# An antibody Fv against a Xanthomonas SPOR domain

The starting design is an antibody Fv set against a SPOR domain-containing protein from Xanthomonas. All structures and binding changes come from computer prediction, not from experiment.

Target: MTDNTRYILQAGSFGASGDAESTKAKLAMMGLAARVESADISGKTVYRVRMGPYGSAGELAEAKQKLTGSGLPAIAIKAQ

Starting design: VH: QVQLVQSGAEMKKPGSSVKVSCKASGGTLSSSDIDWVRQAPGQGLEWMGGINTLNGKTKYAEKFQGRLTITADRATNTAYMELSSLRFEDTAIYYCARDFLNWPGGDALQYWGQGTLVTVSS VL: DIVMTQSPLSLPVTPGEPASISCRSNQSLLYKDELDQLNWYLQRPGQSPQVLIYFAEHRAPGVPDRFSGSGSGTDFTLKISRVEAEDVGVYYCMQSLQLPYTFGPGTKVDIK

Computed backbone of the complex, before any changes:
Amino acid sequence: MTDNTRYILQAGSFGASGDAESTKAKLAMMGLAARVESADISGKTVYRVRMGPYGSAGELAEAKQKLTGSGLPAIAIKAQ
Amino acid sequence: QVQLVQSGAEMKKPGSSVKVSCKASGGTLSSSDIDWVRQAPGQGLEWMGGINTLNGKTKYAEKFQGRLTITADRATNTAYMELSSLRFEDTAIYYCARDFLNWPGGDALQYWGQGTLVTVSS
Amino acid sequence: DIVMTQSPLSLPVTPGEPASISCRSNQSLLYKDELDQLNWYLQRPGQSPQVLIYFAEHRAPGVPDRFSGSGSGTDFTLKISRVEAEDVGVYYCMQSLQLPYTFGPGTKVDIK
């Protein structure tokens, strides 16, 4: 039984917004809808490329599988 | 493949200054911060400061404010640190380090230079 | 400044056995988007530090899966499931939540 924890995939955290937008475009070509979210951490702005939230293990696993051969590193983040 | 190559070892007298270079190759410097971390003999790691190579903004640990200057030259993919008013306790290996483009770790300091030994003695 | 501590400071190991290193901070390292700003490095003798783990639990590219990170908030653990000879060196945790970035004092892992 899948627990109710939702997950977000983060496919990058960049110092330049252009690099984040390029990553978002690569994901779109792979059929993955992503967004760029900024954050201010340690006095610097970072631009994070994120997908989800995913509500099921199947949806999360499918998205991860699309990323496996892409060369784009991604991590799962609990969305609570 | 990203490499950071630093300038060679330095022998300095108290009160003088040292300038260490850190040249990036095998990737783009323009989207990365370059940070400087030092390690005194037999001791741990200490972050000194960093520079955003896109806009030139610098950040310094308070203990180095006023005597540490970090610069970058995007045309040559080289960052520099200059430490003035050297003291015996500034004897250390000085490392430059950077994050990696497309890497989700942010400020994880993924790529490190080989280190530059600066010895301060009279 | 965020103070980082590590335990033990010295860890003699036998190859093939597990090892565990603790890191603690005096403030939570969890950033509001659920990611702990905690990184682990290995410095092998005579070498520069190399990143092993970022965001507390994620292995950097090329790092063997015998290394794992866990923990959140103020308490973090690095585990080596089966120590190999090349794992000898000093292990540091580092927080990147706020400036100045601060490192733990290091844990020296050495063969018995």
């Amino acid at each position: 039984m899948t627990d109710n924890t939702r997950y977000i995939l983060q496919a990058g955290s960049f110092g330049a917004s252009g690099d984040a937008e390029s990553t978002k475009a690569k994901l779109a070509m792979m059929g993955l809808a992503a967004r760029v979210e900024s954050a201010d951490i340690s006095g610097k702005t970072v631009y994070r490329v994120r997908m989800g939230p995913y509500g099921s293990a199947g949806e999360l696993a499918e998205a991860k599988q699309k990323l496996t051969g892409s060369g784009l590193p991604a991590i799962a983040i609990k969305a609570q | 493949q990203v490499q950071l190559v630093q300038s060679g070892a330095e022998m300095k007298k108290p009160g003088s200054s040292v300038k260490v270079s850190c040249k990036a190759s095998g990737g783009t410097l323009s989207s990365s911060d370059i940070d400087w971390v030092r390690q005194a003999p037999g001791q741990g790691l200490e972050w000194m400061g960093g520079i955003n190579t896109l806009n030139g903004k610098t950040k310094y640990a308070e203990k180095f404010q006023g005597r540490l200057t970090i610069t970058a030259d995007r045309a040559t993919n080289t960052a520099y640190m200059e430490l003035s008013s050297l003291r015996f306790e500034d004897t250390a290996i000085y490392y430059c380090a950077r994050d990696f483009l497309n890497w989700p770790g942010g400020d994880a300091l993924q790529y490190w230079g080989q280190g530059t030994l600066v010895t301060v003695s009279s | 400044d965020i103070v980082m501590t590590q335990s033990p400071l010295s860890l003699p190991v036998t190859p093939g056995e597990p090892a565990s290193i603790s890191c603690r901070s005096n403030q939570s390292l969890l950033y509001k988007d659920e990611l702990d700003q905690l990184n682990w490095y290995l410095q092998r003798p005579g070498q520069s530090p190399q990143v092993l783990i970022y965001f507390a639990e994620h292995r950097a590219p090329g790092v063997p899966d015998r290394f794992s990170g866990s923990g959140s908030g103020t308490d973090f653990t690095l585990k080596i499931s089966r120590v190999e000879a090349e794992d000898v060196g000093v292990y540091y945790c580092m927080q990147s939540l706020q400036l100045p970035y601060t490192f733990g004092p290091g844990t020296k892992v050495d063969i018995k």

Residues are numbered sequentially along each chain, not by an antibody scheme. VL covers the target's strand residues Ile41, Ile75 and Ile77, and its CDR-L3 backbone hydrogen-bonds to target Ser42. VH reaches target Asp19, Lys44 and the stretch around Ser13. Each design is compared with the parent sequence, the best one so far. Binder residues carry a VH or VL label; unlabelled residues are the target's.

## The contacts at Asp19 and Ile77

VH S31Y + VL E34R gives a large predicted loss. In the parent, VH Ser31 hydrogen-bonds to Asp19 and VL Glu34 lies against Ile77. The variant has no reliable pose, so either the bulky tyrosine or the charge reversal could be responsible.

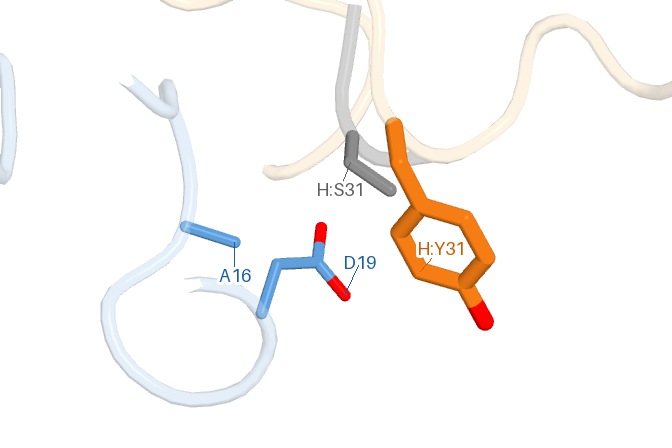
VH S31Y overlaid on the parent pose near Ala16 and Asp19, with the old side chain gray, the new one orange and target residues blue. Only one of the repeated predictions is pictured each time, with dashes for its possible hydrogen bonds; the description keeps to bonds found in a majority of the models.

## Around the Ser42 turn

VH K59R + VL Y54I + VL L97E is disfavored by the calculation. VH Lys59 hydrogen-bonds to the Gly43 backbone, whereas arginine sits near the like charge of Lys44. VL Ile54 gives up the tyrosine's packing on Ile75, and VL Glu97 keeps only part of the backbone bonding to Ser42. A new bond from VH Lys57 to Gly43 and packing of VH Asp33 on Lys44 apparently do not compensate.

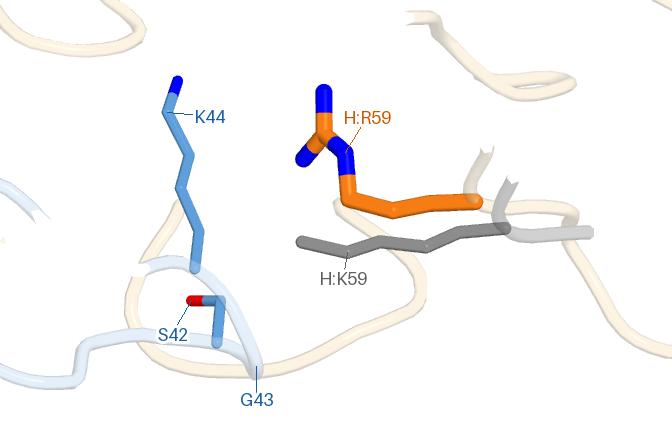
VH K59R beside Ser42, Gly43 and Lys44.

VH K59L + VL L97A + VL Q98R is predicted to weaken binding. VH Leu59 trades the Gly43 bond for packing on Lys44, which also gains contacts with VH Asp33 and VH Asp35. However, VL positions 97 and 98 now only graze Ser42. Their lost hydrogen bonds involved the backbone, suggesting that these side chains help position the loop.

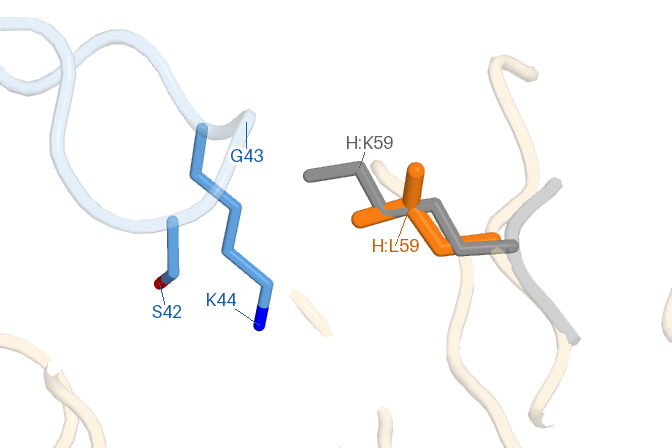
VH K59L with Ser42, Gly43 and Lys44.

VL Y31I + VL S96N brings a predicted loss. The ring of VL Tyr31 spans Ala39 and Ile41, while isoleucine reaches only Ile41. VL Asn96 retains the backbone bond to Ser42, so reduced coverage of the strand is the more visible explanation.

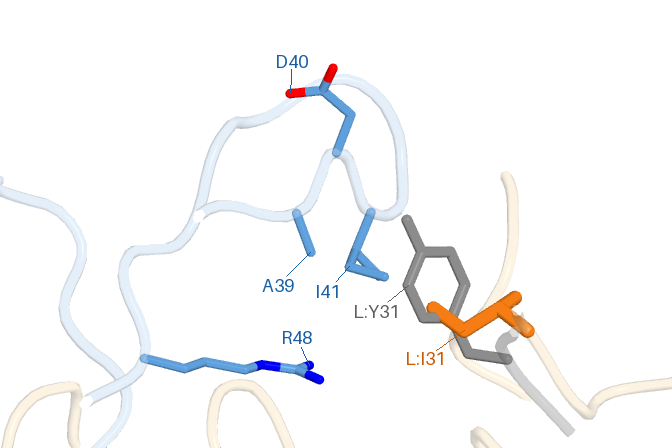
VL Y31I near Ala39, Asp40, Ile41 and Arg48.

## CDR-L1 and CDR-H3 on the strands

VL L35F + VL Q37V is strongly disfavored by the calculation. In the parent, VL Leu35 nestles against Ile75 and Ile77, and VL Gln37 brushes Ile41. The variant cannot be placed with confidence. Phenylalanine may be too large for the leucine's space, or valine may unsettle the loop.

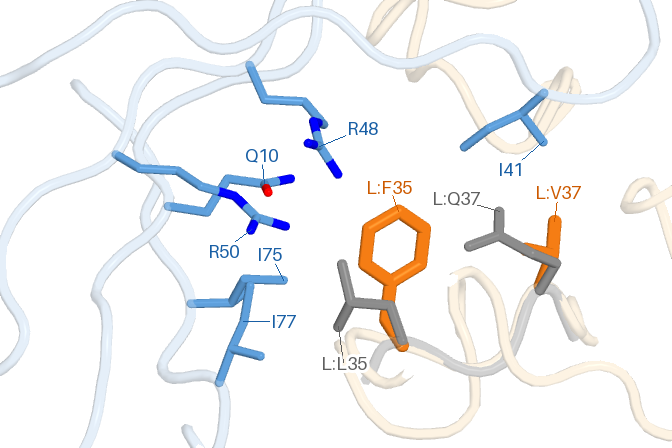
VL L35F + VL Q37V overlaid on the parent pose, with Ile41, Ile75 and Ile77.

VH L101Q + VL Q37V produces a large predicted loss, also without a dependable pose. VH Leu101 only skims Phe14 and Asp19 in the parent, so direct contacts explain little. VL Q37V is shared with the previous design, which makes it a suspect, but it is never tested alone.

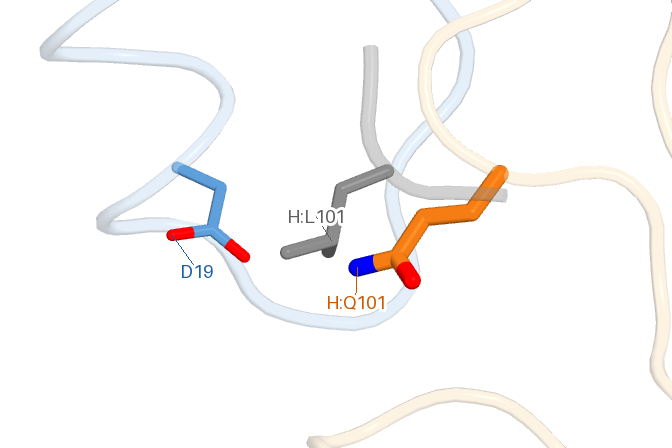
VH L101Q near Asp19.

VH P104L + VL L35P is predicted to weaken binding sharply. VH Pro104 packs against Pro73 and Ile75 and makes a backbone hydrogen bond to Gln10. No trustworthy pose emerges for the variant. Proline restricts the backbone, so removing one and adding another could reshape both loops, besides costing VL Leu35's hydrophobic contact.

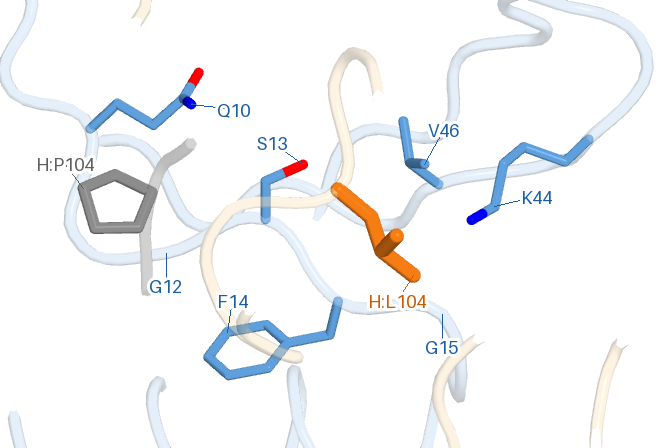
VH P104L overlaid on the parent pose, near Gln10, Ser13 and Phe14.

## Lys44 and the strand at Ile75

VH D107L + VL H58Y gives a predicted gain and becomes the parent sequence. VH Asp107 hardly meets Lys44, whereas leucine packs on both Ile41 and Lys44. Lysine's long hydrocarbon stem can accept a nonpolar neighbor while its tip pairs with an acid, and here VH Asp35 gains a salt bridge to it. VL Tyr58 keeps the histidine's contact with Ile75 and adds a hydrogen bond to the Ala76 backbone.

VL Gln37 also settles onto Ile41 and VH Asp33 onto Lys44, while VL Tyr101 loses its packing on Ser42. Both mutations add contacts, so neither can take sole credit.

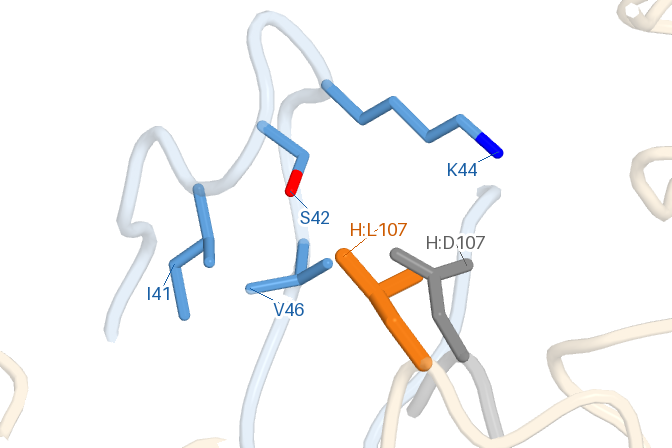
VH D107L with Ile41, Ser42, Lys44 and Val46.

VH S31T + VH D33T + VH L109G is favored by the calculation and is carried forward as the parent sequence. VH Thr33 replaces the aspartate's salt bridge to Lys44 with a hydrogen bond and keeps the packing, so a charge here seems dispensable. VH position 31 only skirts Ala16 and Asp19 before and after. VH position 109 has no consistent target contact in either form, though glycine may let CDR-H3 adjust.

The pose shifts. VH Leu101 comes onto Lys44, VL Glu34 onto Ile77 and VL Leu35 onto Ile75, while VL residues 96 to 98 give up some backbone bonds to Ser42. The gain may reflect this overall reseating more than any one side chain.

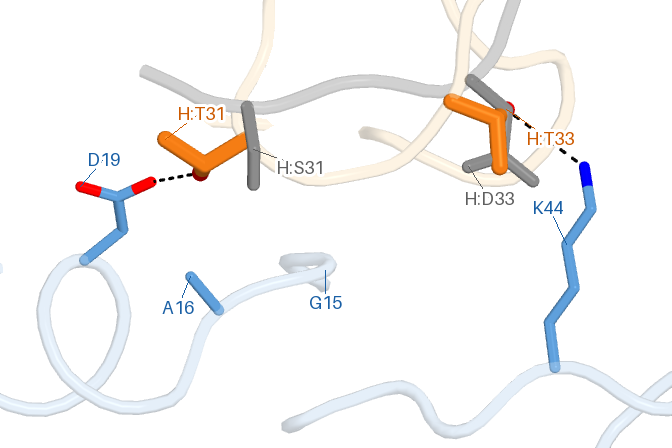
VH S31T + VH D33T near Ala16, Asp19 and Lys44.

## Light contacts around CDR-L3

VL S96E + VL Q98K leads to a large predicted loss and no credible pose. Both parent residues now only brush Ser42, with VL Ser96 also near Ile41, so lost contacts do not account for the result. Long, charged side chains may be hard to accommodate in this loop.

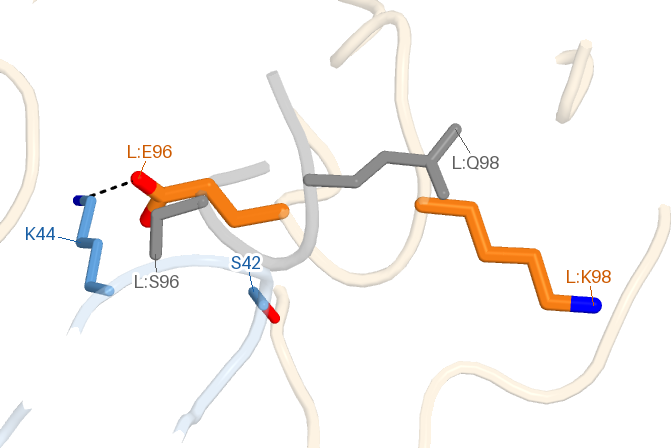
VL S96E + VL Q98K beside Ser42 and Lys44.

VH N102G + VL D33G + VL S96E is heavily disfavored by the calculation. The faint contacts of VH Asn102 with Ser13 and Phe14, VL Asp33 with Gln80, and VL Ser96 with Ile41 and Ser42 all disappear. The pose moves, costing VH Thr33 its packing on Lys44 and VL Tyr101 its hydrogen bond to Ser42. The glycines may loosen their loops, although the recurring VL S96E could also contribute.

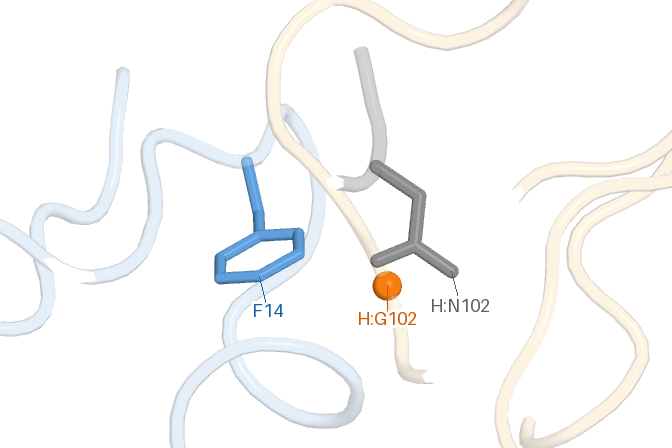
VH N102G near Phe14, with the parent overlaid on the new pose.

## From Ile75 to the arginine pair

VH L101V + VL Y58W is predicted to weaken binding greatly, and its placement is uncertain. Valine may be too short to reach Lys44 as VH Leu101 does. Tryptophan is bulkier than VL Tyr58 and lacks the hydroxyl that probably makes the bond to Ala76.

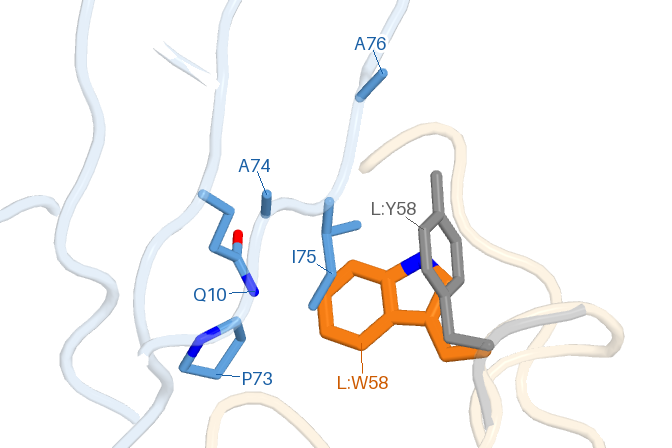
VL Y58W overlaid on the parent pose, with Pro73, Ile75 and Ala76.

VL E34D + VL L35Y + VL Y101T brings a large predicted loss, with no settled pose. In the parent, VL Glu34 forms salt bridges with Arg48 and Arg50 while resting on Ile77; aspartate keeps the charge but has less reach. Tyrosine at VL 35 may crowd Ile75 and Ile77, as phenylalanine might. Threonine is probably too short to reproduce VL Tyr101's hydrogen bond and packing with Ser42.

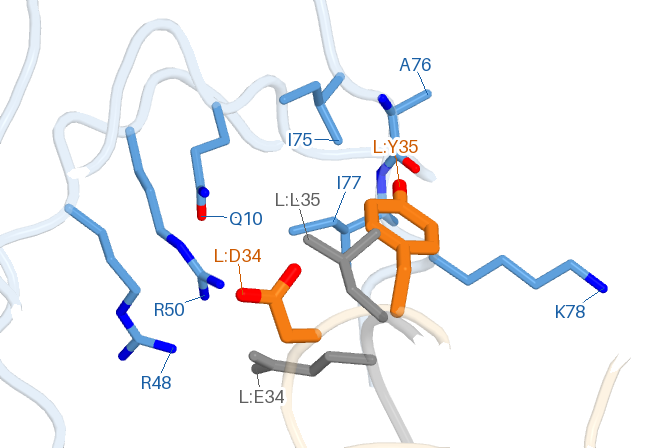
VL L35Y + VL E34D overlaid on the parent pose, near Arg48, Arg50, Ile75 and Ile77.

VH K59T + VL E34Y + VL Y54L is strongly disfavored by the calculation, again without a reliable pose. VH Lys59 has little contact with Gly43 by this stage. The likelier costs are removing the acid that faces Arg48 and Arg50, and taking the VL Tyr54 ring away from Ile75.

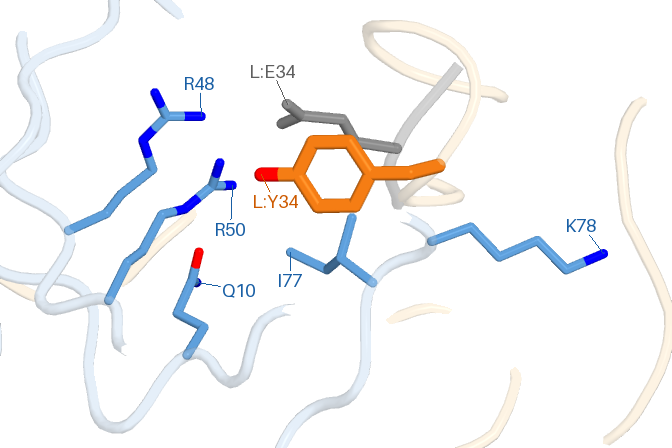
VL E34Y overlaid on the parent pose, with Arg48, Arg50 and Ile77.

## CDR-H3 at Ser13

VH L101V + VH W103N + VL Q37K gives a large predicted loss, and the variant cannot be confidently positioned. VH Trp103 pairs backbone to backbone with Ser13. Asparagine could do the same in principle, but the large ring may support the loop's shape. Valine again shortens the side chain facing Lys44, and lysine replaces VL Gln37 with a charge beside hydrophobic Ile41.

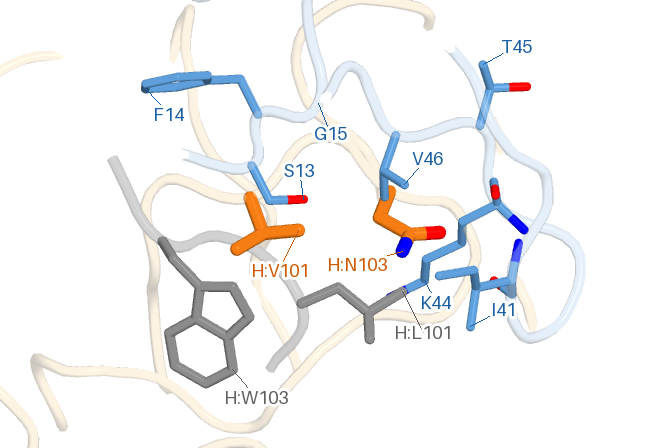
VH L101V + VH W103N overlaid on the parent pose, near Ser13, Phe14 and Lys44.

## The interface as a whole

The best design carries VH S31T + VH D33T + VH D107L + VH L109G + VL H58Y. It is predicted to bind more strongly than the start, with a moderately confident interface.

Final design: VH: QVQLVQSGAEMKKPGSSVKVSCKASGGTLSTSTIDWVRQAPGQGLEWMGGINTLNGKTKYAEKFQGRLTITADRATNTAYMELSSLRFEDTAIYYCARDFLNWPGGLAGQYWGQGTLVTVSS VL: DIVMTQSPLSLPVTPGEPASISCRSNQSLLYKDELDQLNWYLQRPGQSPQVLIYFAEYRAPGVPDRFSGSGSGTDFTLKISRVEAEDVGVYYCMQSLQLPYTFGPGTKVDIK

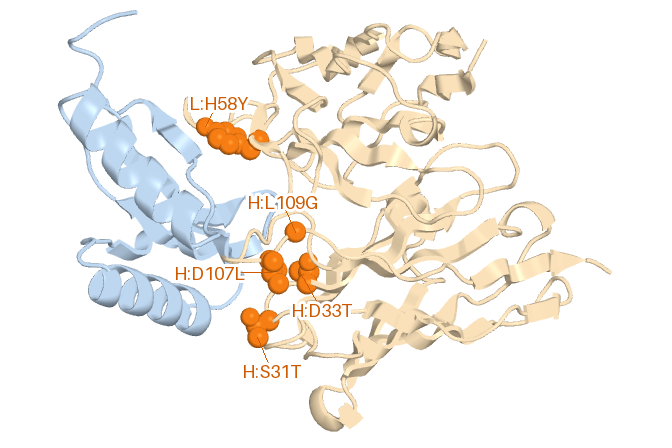
The final complex, with the target pale blue, the binder pale orange and side chains that differ from the start as orange spheres.

Because mutations always come in groups, the preferences at single positions are inferences. The predictions favor hydrophobic coverage of the target's strands: VL Leu35 on Ile75 and Ile77, the aromatic VL Tyr54, VL Phe55 and VL Tyr58 on Ile75, and VL Tyr31 with VL Gln37 on Ile41. Tyrosine suits this surface because it can also bond to exposed backbone, as at Asp40 and Ala76.

Arg48 and Arg50 appear to want a long acidic side chain, supplied by VL Glu34. Lys44 is well served by the small polar VH Thr33 and the nonpolar VH Leu101. Leucine at VH 107 accompanies a predicted gain, though it is not among the main contacts in the final pose. VH Trp103 and VH Pro104 hold the Ser13–Phe14 edge, while VL Leu97, VL Leu99 and VL Tyr101 surround Ser42.

The predictions disfavor designs that put an aromatic or proline at VL 35, shorten or remove the VL 34 acid, swap interface tyrosines for smaller side chains, or add charges to CDR-L3 or positive charge beside Lys44.